# Designing a minibinder for ribosomal protein bS16

The target is the bacterial small ribosomal subunit protein bS16.

Target sequence: MSLRIRLARGGAKKRPFYRIVVADSRSPRDGRFIEKLGTFDPMLPRDHERRVVLKDERVKYWLGVGALPSDRVARFLGLSGLTEARKVPEQTKQAQPKAKAQERLREAEEKARAAAEAAASAEG

Starting binder: GFLEMYEKLFSLDMNDENFFDNALELMQNYYQEVKDKAEFTDKEQSVFFEKVDLMIELEEEMSEQ

Predicted starting complex, target first:
Amino acid sequence: MSLRIRLARGGAKKRPFYRIVVADSRSPRDGRFIEKLGTFDPMLPRDHERRVVLKDERVKYWLGVGALPSDRVARFLGLSGLTEARKVPEQTKQAQPKAKAQERLREAEEKARAAAEAAASAEG
Amino acid sequence: GFLEMYEKLFSLDMNDENFFDNALELMQNYYQEVKDKAEFTDKEQSVFFEKVDLMIELEEEMSEQ
Repeated sequence: MSLRIRLARGGAKKRPFYRIVVADSRSPRDGRFIEKLGTFDPMLPRDHERRVVLKDERVKYWLGVGALPSDRVARFLGLSGLTEARKVPEQTKQAQPKAKAQERLREAEEKARAAAEAAASAEG
Repeated sequence: GFLEMYEKLFSLDMNDENFFDNALELMQNYYQEVKDKAEFTDKEQSVFFEKVDLMIELEEEMSEQ
């Protein structure tokens, strides 16, 4: 069993909102999880006290059992003082994932740009 | 404005170790600026929210390998 602490999309609302959960790595990211450990609201300002909320003692427990945090969660843990600041993980330097990420971002840019241009034209 | 924000977003260096932090901060700051303005249409908001989710999900996907 490989335990991960990761983000899971919260709720059915359009506004982005994430739960921080511990789950089996084989489970779908937005599916079953073992325990909710906190929340992440990406729409709140960086310094907002509720942007990242962690159940400190529960997080410490699962880290002690050997659960591995995702890169994003690891940053939250470092900033909160639950762990030392992490070195940049090796996997962030992998060329193949960057190429996939660039392609998906490019597709999203085209969709967003077209929608923005349509909206701007209607107002202008 | 809206187009200007997306131009800034897609000019970010994907090789920067802080790329996702920079992207999320840029999008969050833009949202705070425009969330109560009529010029931020429902269509623009929907696309913007999808982009925020995409950014977060991509980072998580890259982290899992």

All structures and outcomes here are computed predictions, untested by experiment.

## The Ser70 region and the target's C-terminal helix

What does S63E do near the end of the binder's third helix? The variant is predicted to bind worse. Like the serine, Glu63 hydrogen-bonds to the backbone of target Asp71, but it no longer packs against that residue and brings a negative charge close to it. Repulsion is a likely cost, and the starting binder remains the working design.

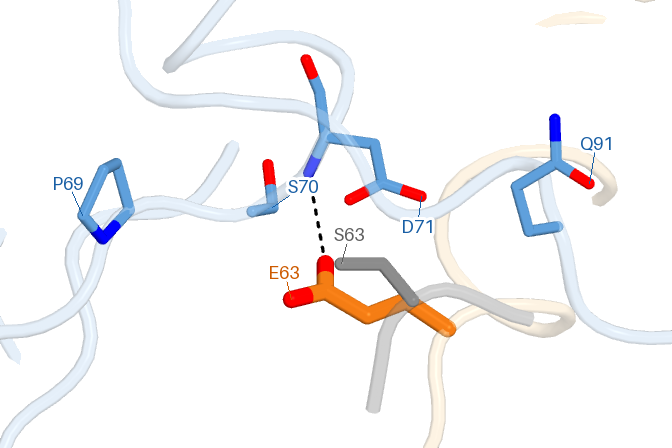
S63E is shown beside target Ser70 and Asp71, with the old side chain gray, the new one orange and target residues blue. These views use one predicted model apiece and draw its polar contacts as dashes; the text counts only contacts that most of the models share.

How does Y6I+N15D+M55F fare? It ranks higher and becomes the working design. Ile6 in the first helix and Phe55 in the third keep their predecessors' partners, target Ala112 and Leu105. In the binder's loop, Asp15 turns a glancing contact with target Lys98 into a salt bridge, while binder Glu7 gains one with target Arg113. This trial alone cannot assign the credit.

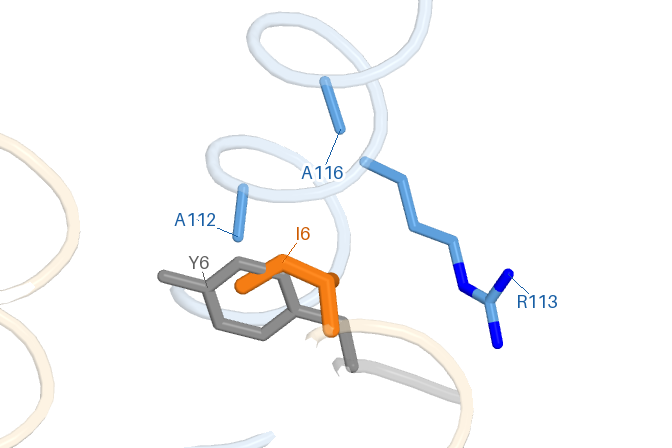
Y6I appears with target Ala112, Arg113 and Ala116.

What follows from F10N+F20D+E61W, a mutation in each helix? Computed binding goes down. Asn10 gives up the phenylalanine's packing against target Leu105, Ala108 and Glu109, and Trp61 loses the salt bridge to target Arg104. Asp20 adds a backbone hydrogen bond with target Arg72, apparently too little to compensate.

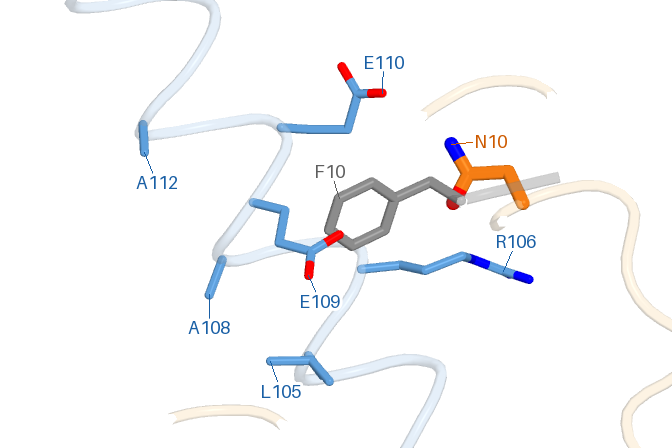
F10N is drawn with target Leu105, Arg106, Ala108 and Glu109.

Where does D21Y+E60V+Q65K rank? Far lower. Binder Asp21 loses its salt bridges to target Arg72 and Arg75, and valine cannot reproduce Glu60's hydrogen bonds to target Ser70 and the Leu7 backbone. The binder's last residue also leaves target Pro97. Removing acids while adding a lysine probably suits this basic surface poorly.

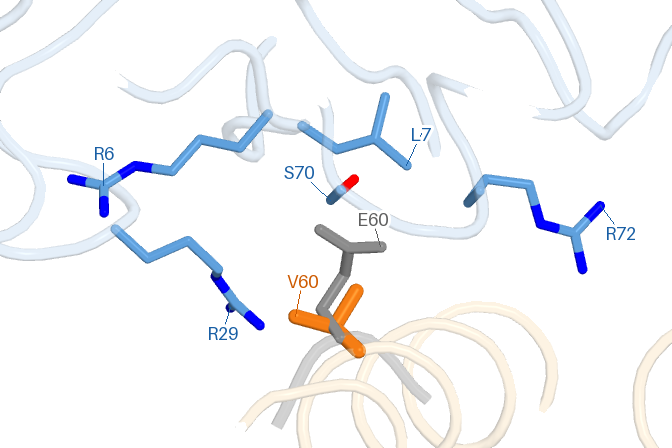
E60V is shown among target Leu7, Arg29 and Ser70.

What happens when D15N restores the original loop residue? Predicted binding is about the same, and the working design keeps Asp15. The salt bridge to target Lys98 becomes a hydrogen bond, which seems to serve equally well. The earlier gain therefore probably owes more to Y6I, M55F or both.

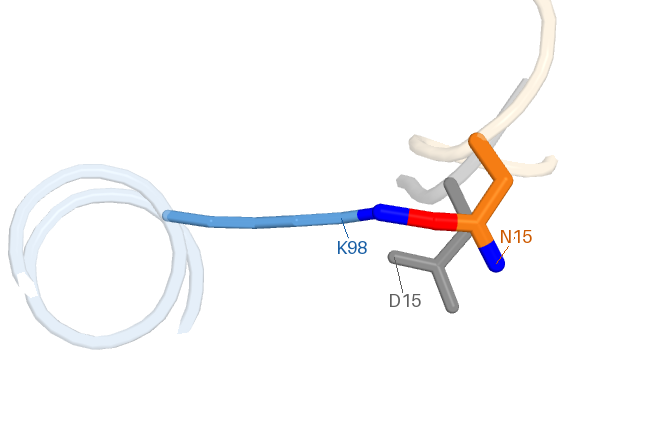
D15N appears beside target Lys98.

What is the effect of F10N+D16E+S63Y? The predicted effect is negative. Asn10 hydrogen-bonds to target Glu109 but lacks the ring's contacts with Leu105 and Ala108. Tyr63 shifts its backbone partner from target Asp71 to Pro69, while binder residue 16 has no lasting contact in either form. F10N has now appeared in two losing variants, which casts suspicion on it without isolating it.

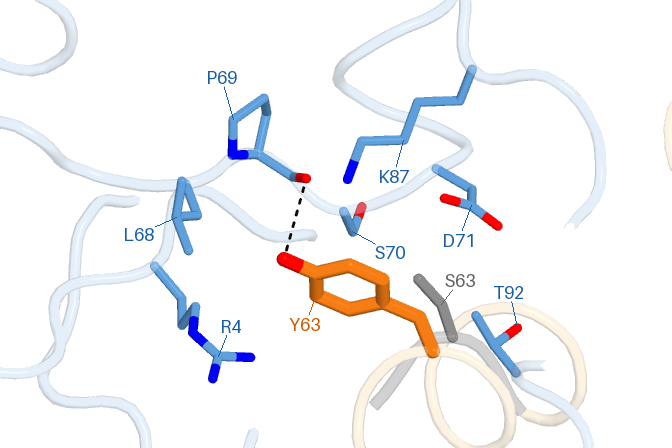
S63Y is drawn with target Pro69, Ser70 and Asp71.

## The target's Met43 loop and the Leu7 backbone

How does F2L+E25R+E60D compare with the working design? It is inferior by the score. Leu2 still rests on target Ala116, but Arg25 replaces a salt bridge to target Arg46 with a meeting of positive charges. Asp60 pairs with target Arg29 and abandons Leu7 and Ser70. Aspartate is one carbon shorter than glutamate, so reach may matter here as well as charge.

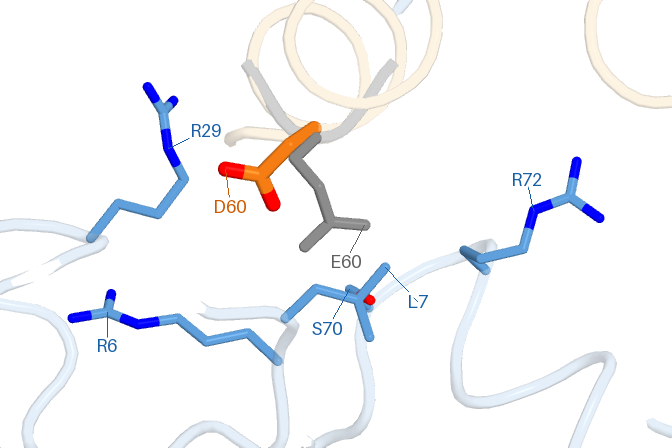
E60D is shown with target Leu7, Arg29 and Ser70.

What comes of F10M+Q28Y+Q32Y? The variant is predicted to bind far worse. Met10 contacts target Glu109 and Arg113, leaving Leu105 and Ala108. In the second helix, Tyr28 trades target Leu44 and Pro45 for Pro42 and Arg51, whereas Tyr32 preserves the glutamine's contacts, including a hydrogen bond to the target's Met43 backbone. The changes at binder positions 10 and 28 look the likelier causes.

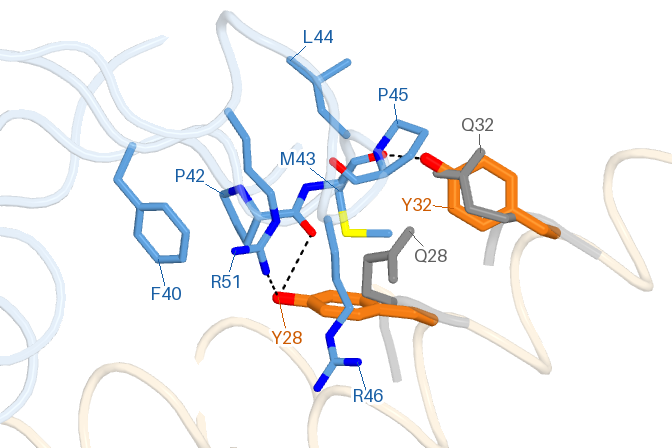
Q28Y+Q32Y appears with target Pro42, Met43, Leu44, Pro45 and Arg51.

And Q28K on its own? Computed binding drops sharply. Lys28 still lies against target Leu44 and Pro45 and adds Met43, so local packing does not explain the result. Some packing disappears elsewhere, including that of binder Ile56 on target Phe40. The site may prefer a neutral amide, with a positive charge near target Arg46 and Arg51 an added burden.

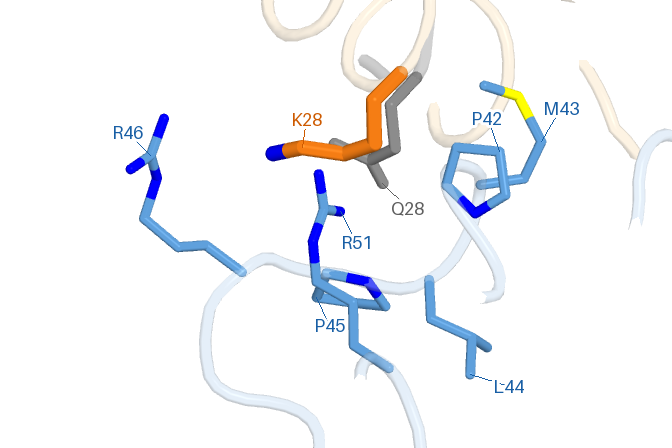
Q28K is drawn with target Met43, Leu44, Pro45, Arg46 and Arg51.

How does the binder respond to I6R+Y31N+E60S? It ranks far lower and cannot be placed reliably on the target, so its new contacts are unknown. In the working design, Ile6 lies against target Ala112, Tyr31 against target Met43, and Glu60 bonds to target Leu7 and Ser70. Disturbing all three helices together may leave too little to hold the binder in place.

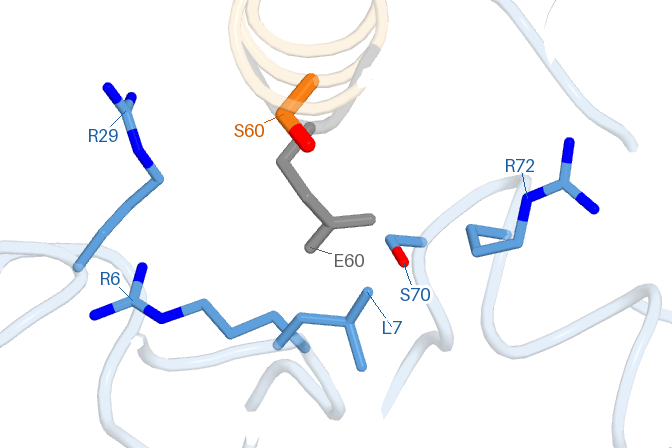
E60S is shown near target Leu7 and Ser70, with the variant laid onto the working design's pose.

## Along the binder's third helix and its neighbors

What does K51L do in the middle of the third helix? Computed binding goes up, and the mutation joins the working design. Packing offers little explanation, since Leu51 only grazes target Ala108 and Ala112, which the lysine contacts more fully. Binder Glu50, however, gains a salt bridge to target Lys111. Removing a positive charge beside this basic stretch of helix may be what helps.

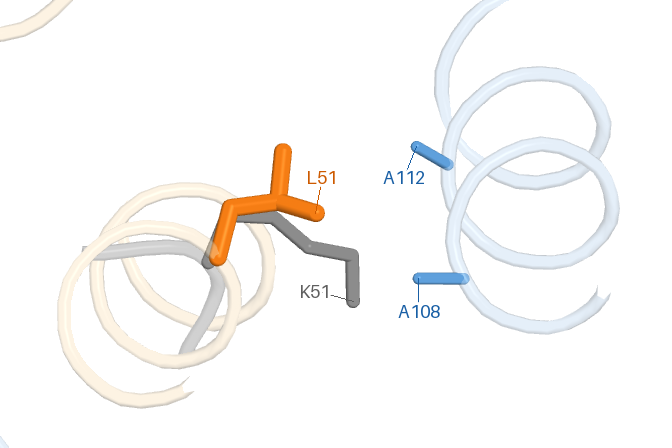
K51L appears beside target Ala108 and Ala112.

Where does D21H+Q32S+L58F stand? It ranks lower than the new working design. His21 still touches target Arg75 but forms no salt bridge with it or Arg72. The short Ser32 loses hold of target Met43 and Pro45, and Phe58 keeps target Ala101 and Leu105 while losing Arg104. Any of these losses could contribute.

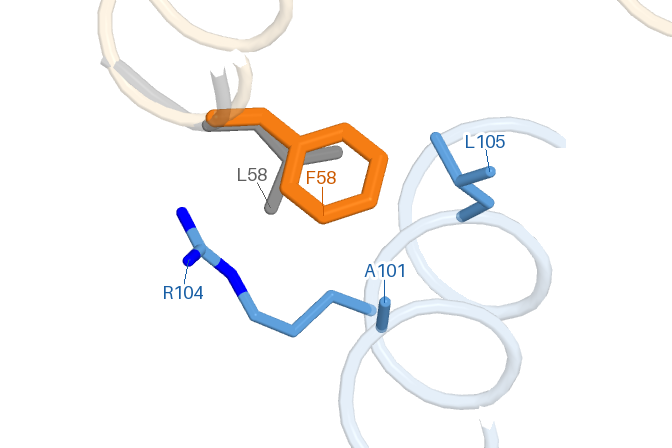
L58F is drawn with target Ala101, Arg104 and Leu105.

What does S63E do in this updated background? The predicted effect is again negative. Ser63 hydrogen-bonds to both the backbone and the side chain of target Asp71. Glu63 keeps the backbone bond and adds packing on target Ser70, but sets acid against acid. Both trials of this single mutation suggest that a small, neutral side chain fits better.

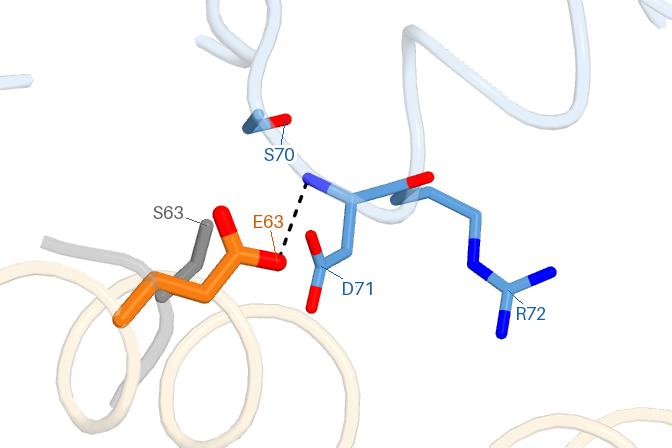
S63E is shown with target Ser70, Asp71 and Arg72.

How does M14F+E44K+D53T turn out? Its rank is essentially unchanged, and it is not carried forward. Phe14 keeps the methionine's partners on the target's C-terminal helix, and Lys44 gains a salt bridge to target Glu123. Thr53 loses the salt bridge to target Arg9 and the hydrogen bond to Tyr18, although binder Glu57 picks up target Tyr18 and Arg29. Gains and losses may cancel.

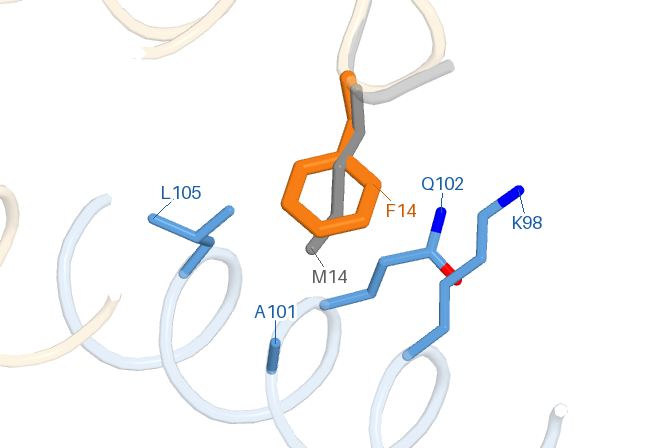
M14F appears among target Lys98, Ala101, Gln102 and Leu105.

What about Q28M, back on the second helix? It is predicted to bind worse. Met28 lies against target Leu44 and Pro45 just as glutamine does, and the only lost contact is a distant salt bridge between binder Glu64 and target Arg6. The local contacts give no clear reason. Taken with the lysine and tyrosine variants, the result suggests a preference for glutamine's size and uncharged polar tip.

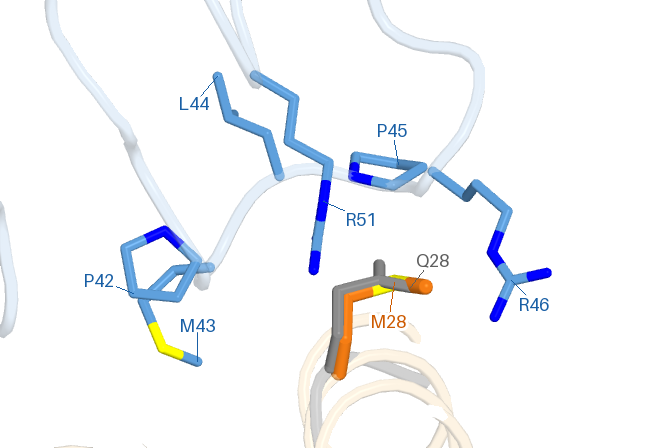
Q28M is drawn beside target Leu44 and Pro45.

What results from D21Y+L51F+L58P? The variant is far inferior by the score, and its position on the target is too uncertain to read contacts from. It removes the acid that pairs with target Arg72 and Arg75, along with the leucine lying against target Ala101, Arg104 and Leu105. Proline may also distort the binder's third helix, as it lacks a backbone amide hydrogen. The part played by Phe51 cannot be separated out.

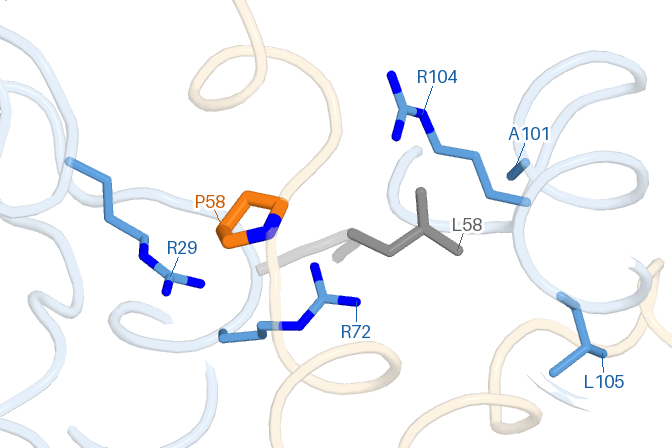
L58P is shown with target Ala101, Arg104 and Leu105.

## Around the target's Lys14 to Pro16 loop

How does N29S+S46E+F48L perform? It is predicted to bind better and becomes the working design. The contacts do not readily say why: Ser29 and Leu48 have no stable target partner, and Glu46, like the serine before it, only brushes target Lys14. Target Met43 loses binder Phe48 but gains binder Gln28. Extra negative charge near a basic loop might help, though no mutation is tested alone.

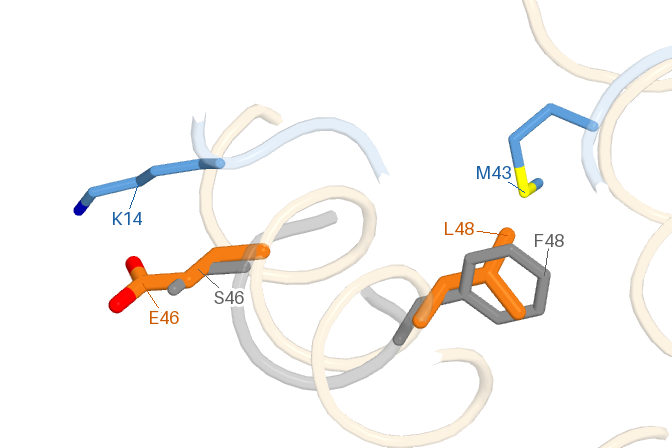
S46E+F48L appears with target Lys14 and Met43.

What is the outcome of F49I+M62N+E64Q? Computed binding goes down steeply. Ile49 keeps target Pro16 and gains Lys14, but loses the ring's contacts with Arg15 and Met43. Neutral Gln64 gives up the salt bridges to target Arg6 and Arg29, while Asn62 makes only faint contacts. The binder's loop around Met14 also loses part of its grip, so the damage may be spread across the interface.

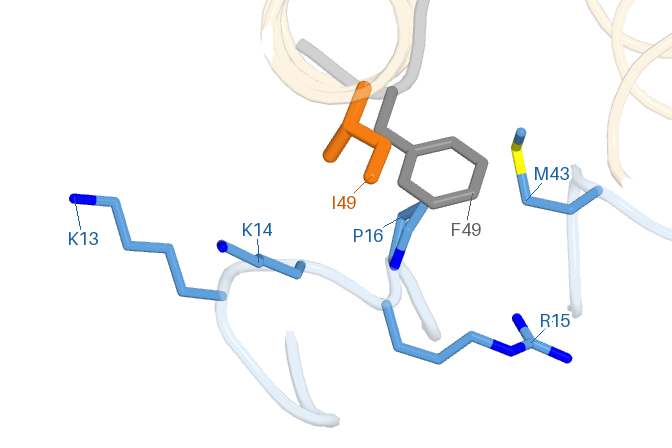
F49I is drawn with target Lys14, Arg15, Pro16 and Met43.

## The whole interface

The best design carries Y6I+N15D+N29S+S46E+F48L+K51L+M55F. It ranks far higher than the starting binder, and its interface is predicted with confidence.

Final sequence: GFLEMIEKLFSLDMDDENFFDNALELMQSYYQEVKDKAEFTDKEQEVLFELVDLFIELEEEMSEQ

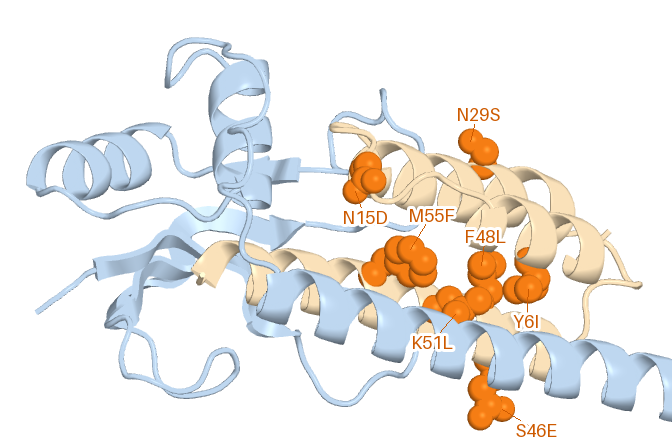
The final complex is shown with the target pale blue, the binder pale orange and the side chains that differ from the start as orange spheres.

The predictions favor a binder that meets this target's arginines with acids. Binder Asp21 pairs with target Arg72 and Arg75, binder Glu61 with target Arg29 and Arg104, and binder Glu64 with target Arg6 and Arg29. Binder position 60 appears to need glutamate's reach to bond with target Ser70 and the Leu7 backbone. Every variant replacing one of these acids ranks lower, though always with other mutations present. The charges on binder Asp15 and, less certainly, Asp53 seem more dispensable.

Hydrophobic side chains carry much of the remaining modelled interface. Binder Phe10, Met14, Phe19, Phe55 and Leu58 gather around target Leu105, while binder Tyr31, Phe49 and Val52 cover target Met43. Combined mutations suggest keeping aromatic rings at binder positions 10 and 49. Single mutations give the clearest preferences: glutamine over lysine or methionine at 28, serine over glutamate at 63, and leucine over lysine at 51.

The predictions argue against an acid beside target Asp71, and they suggest avoiding positive charges near target Arg46, small polar replacements for the binder's packing rings, and proline within its third helix.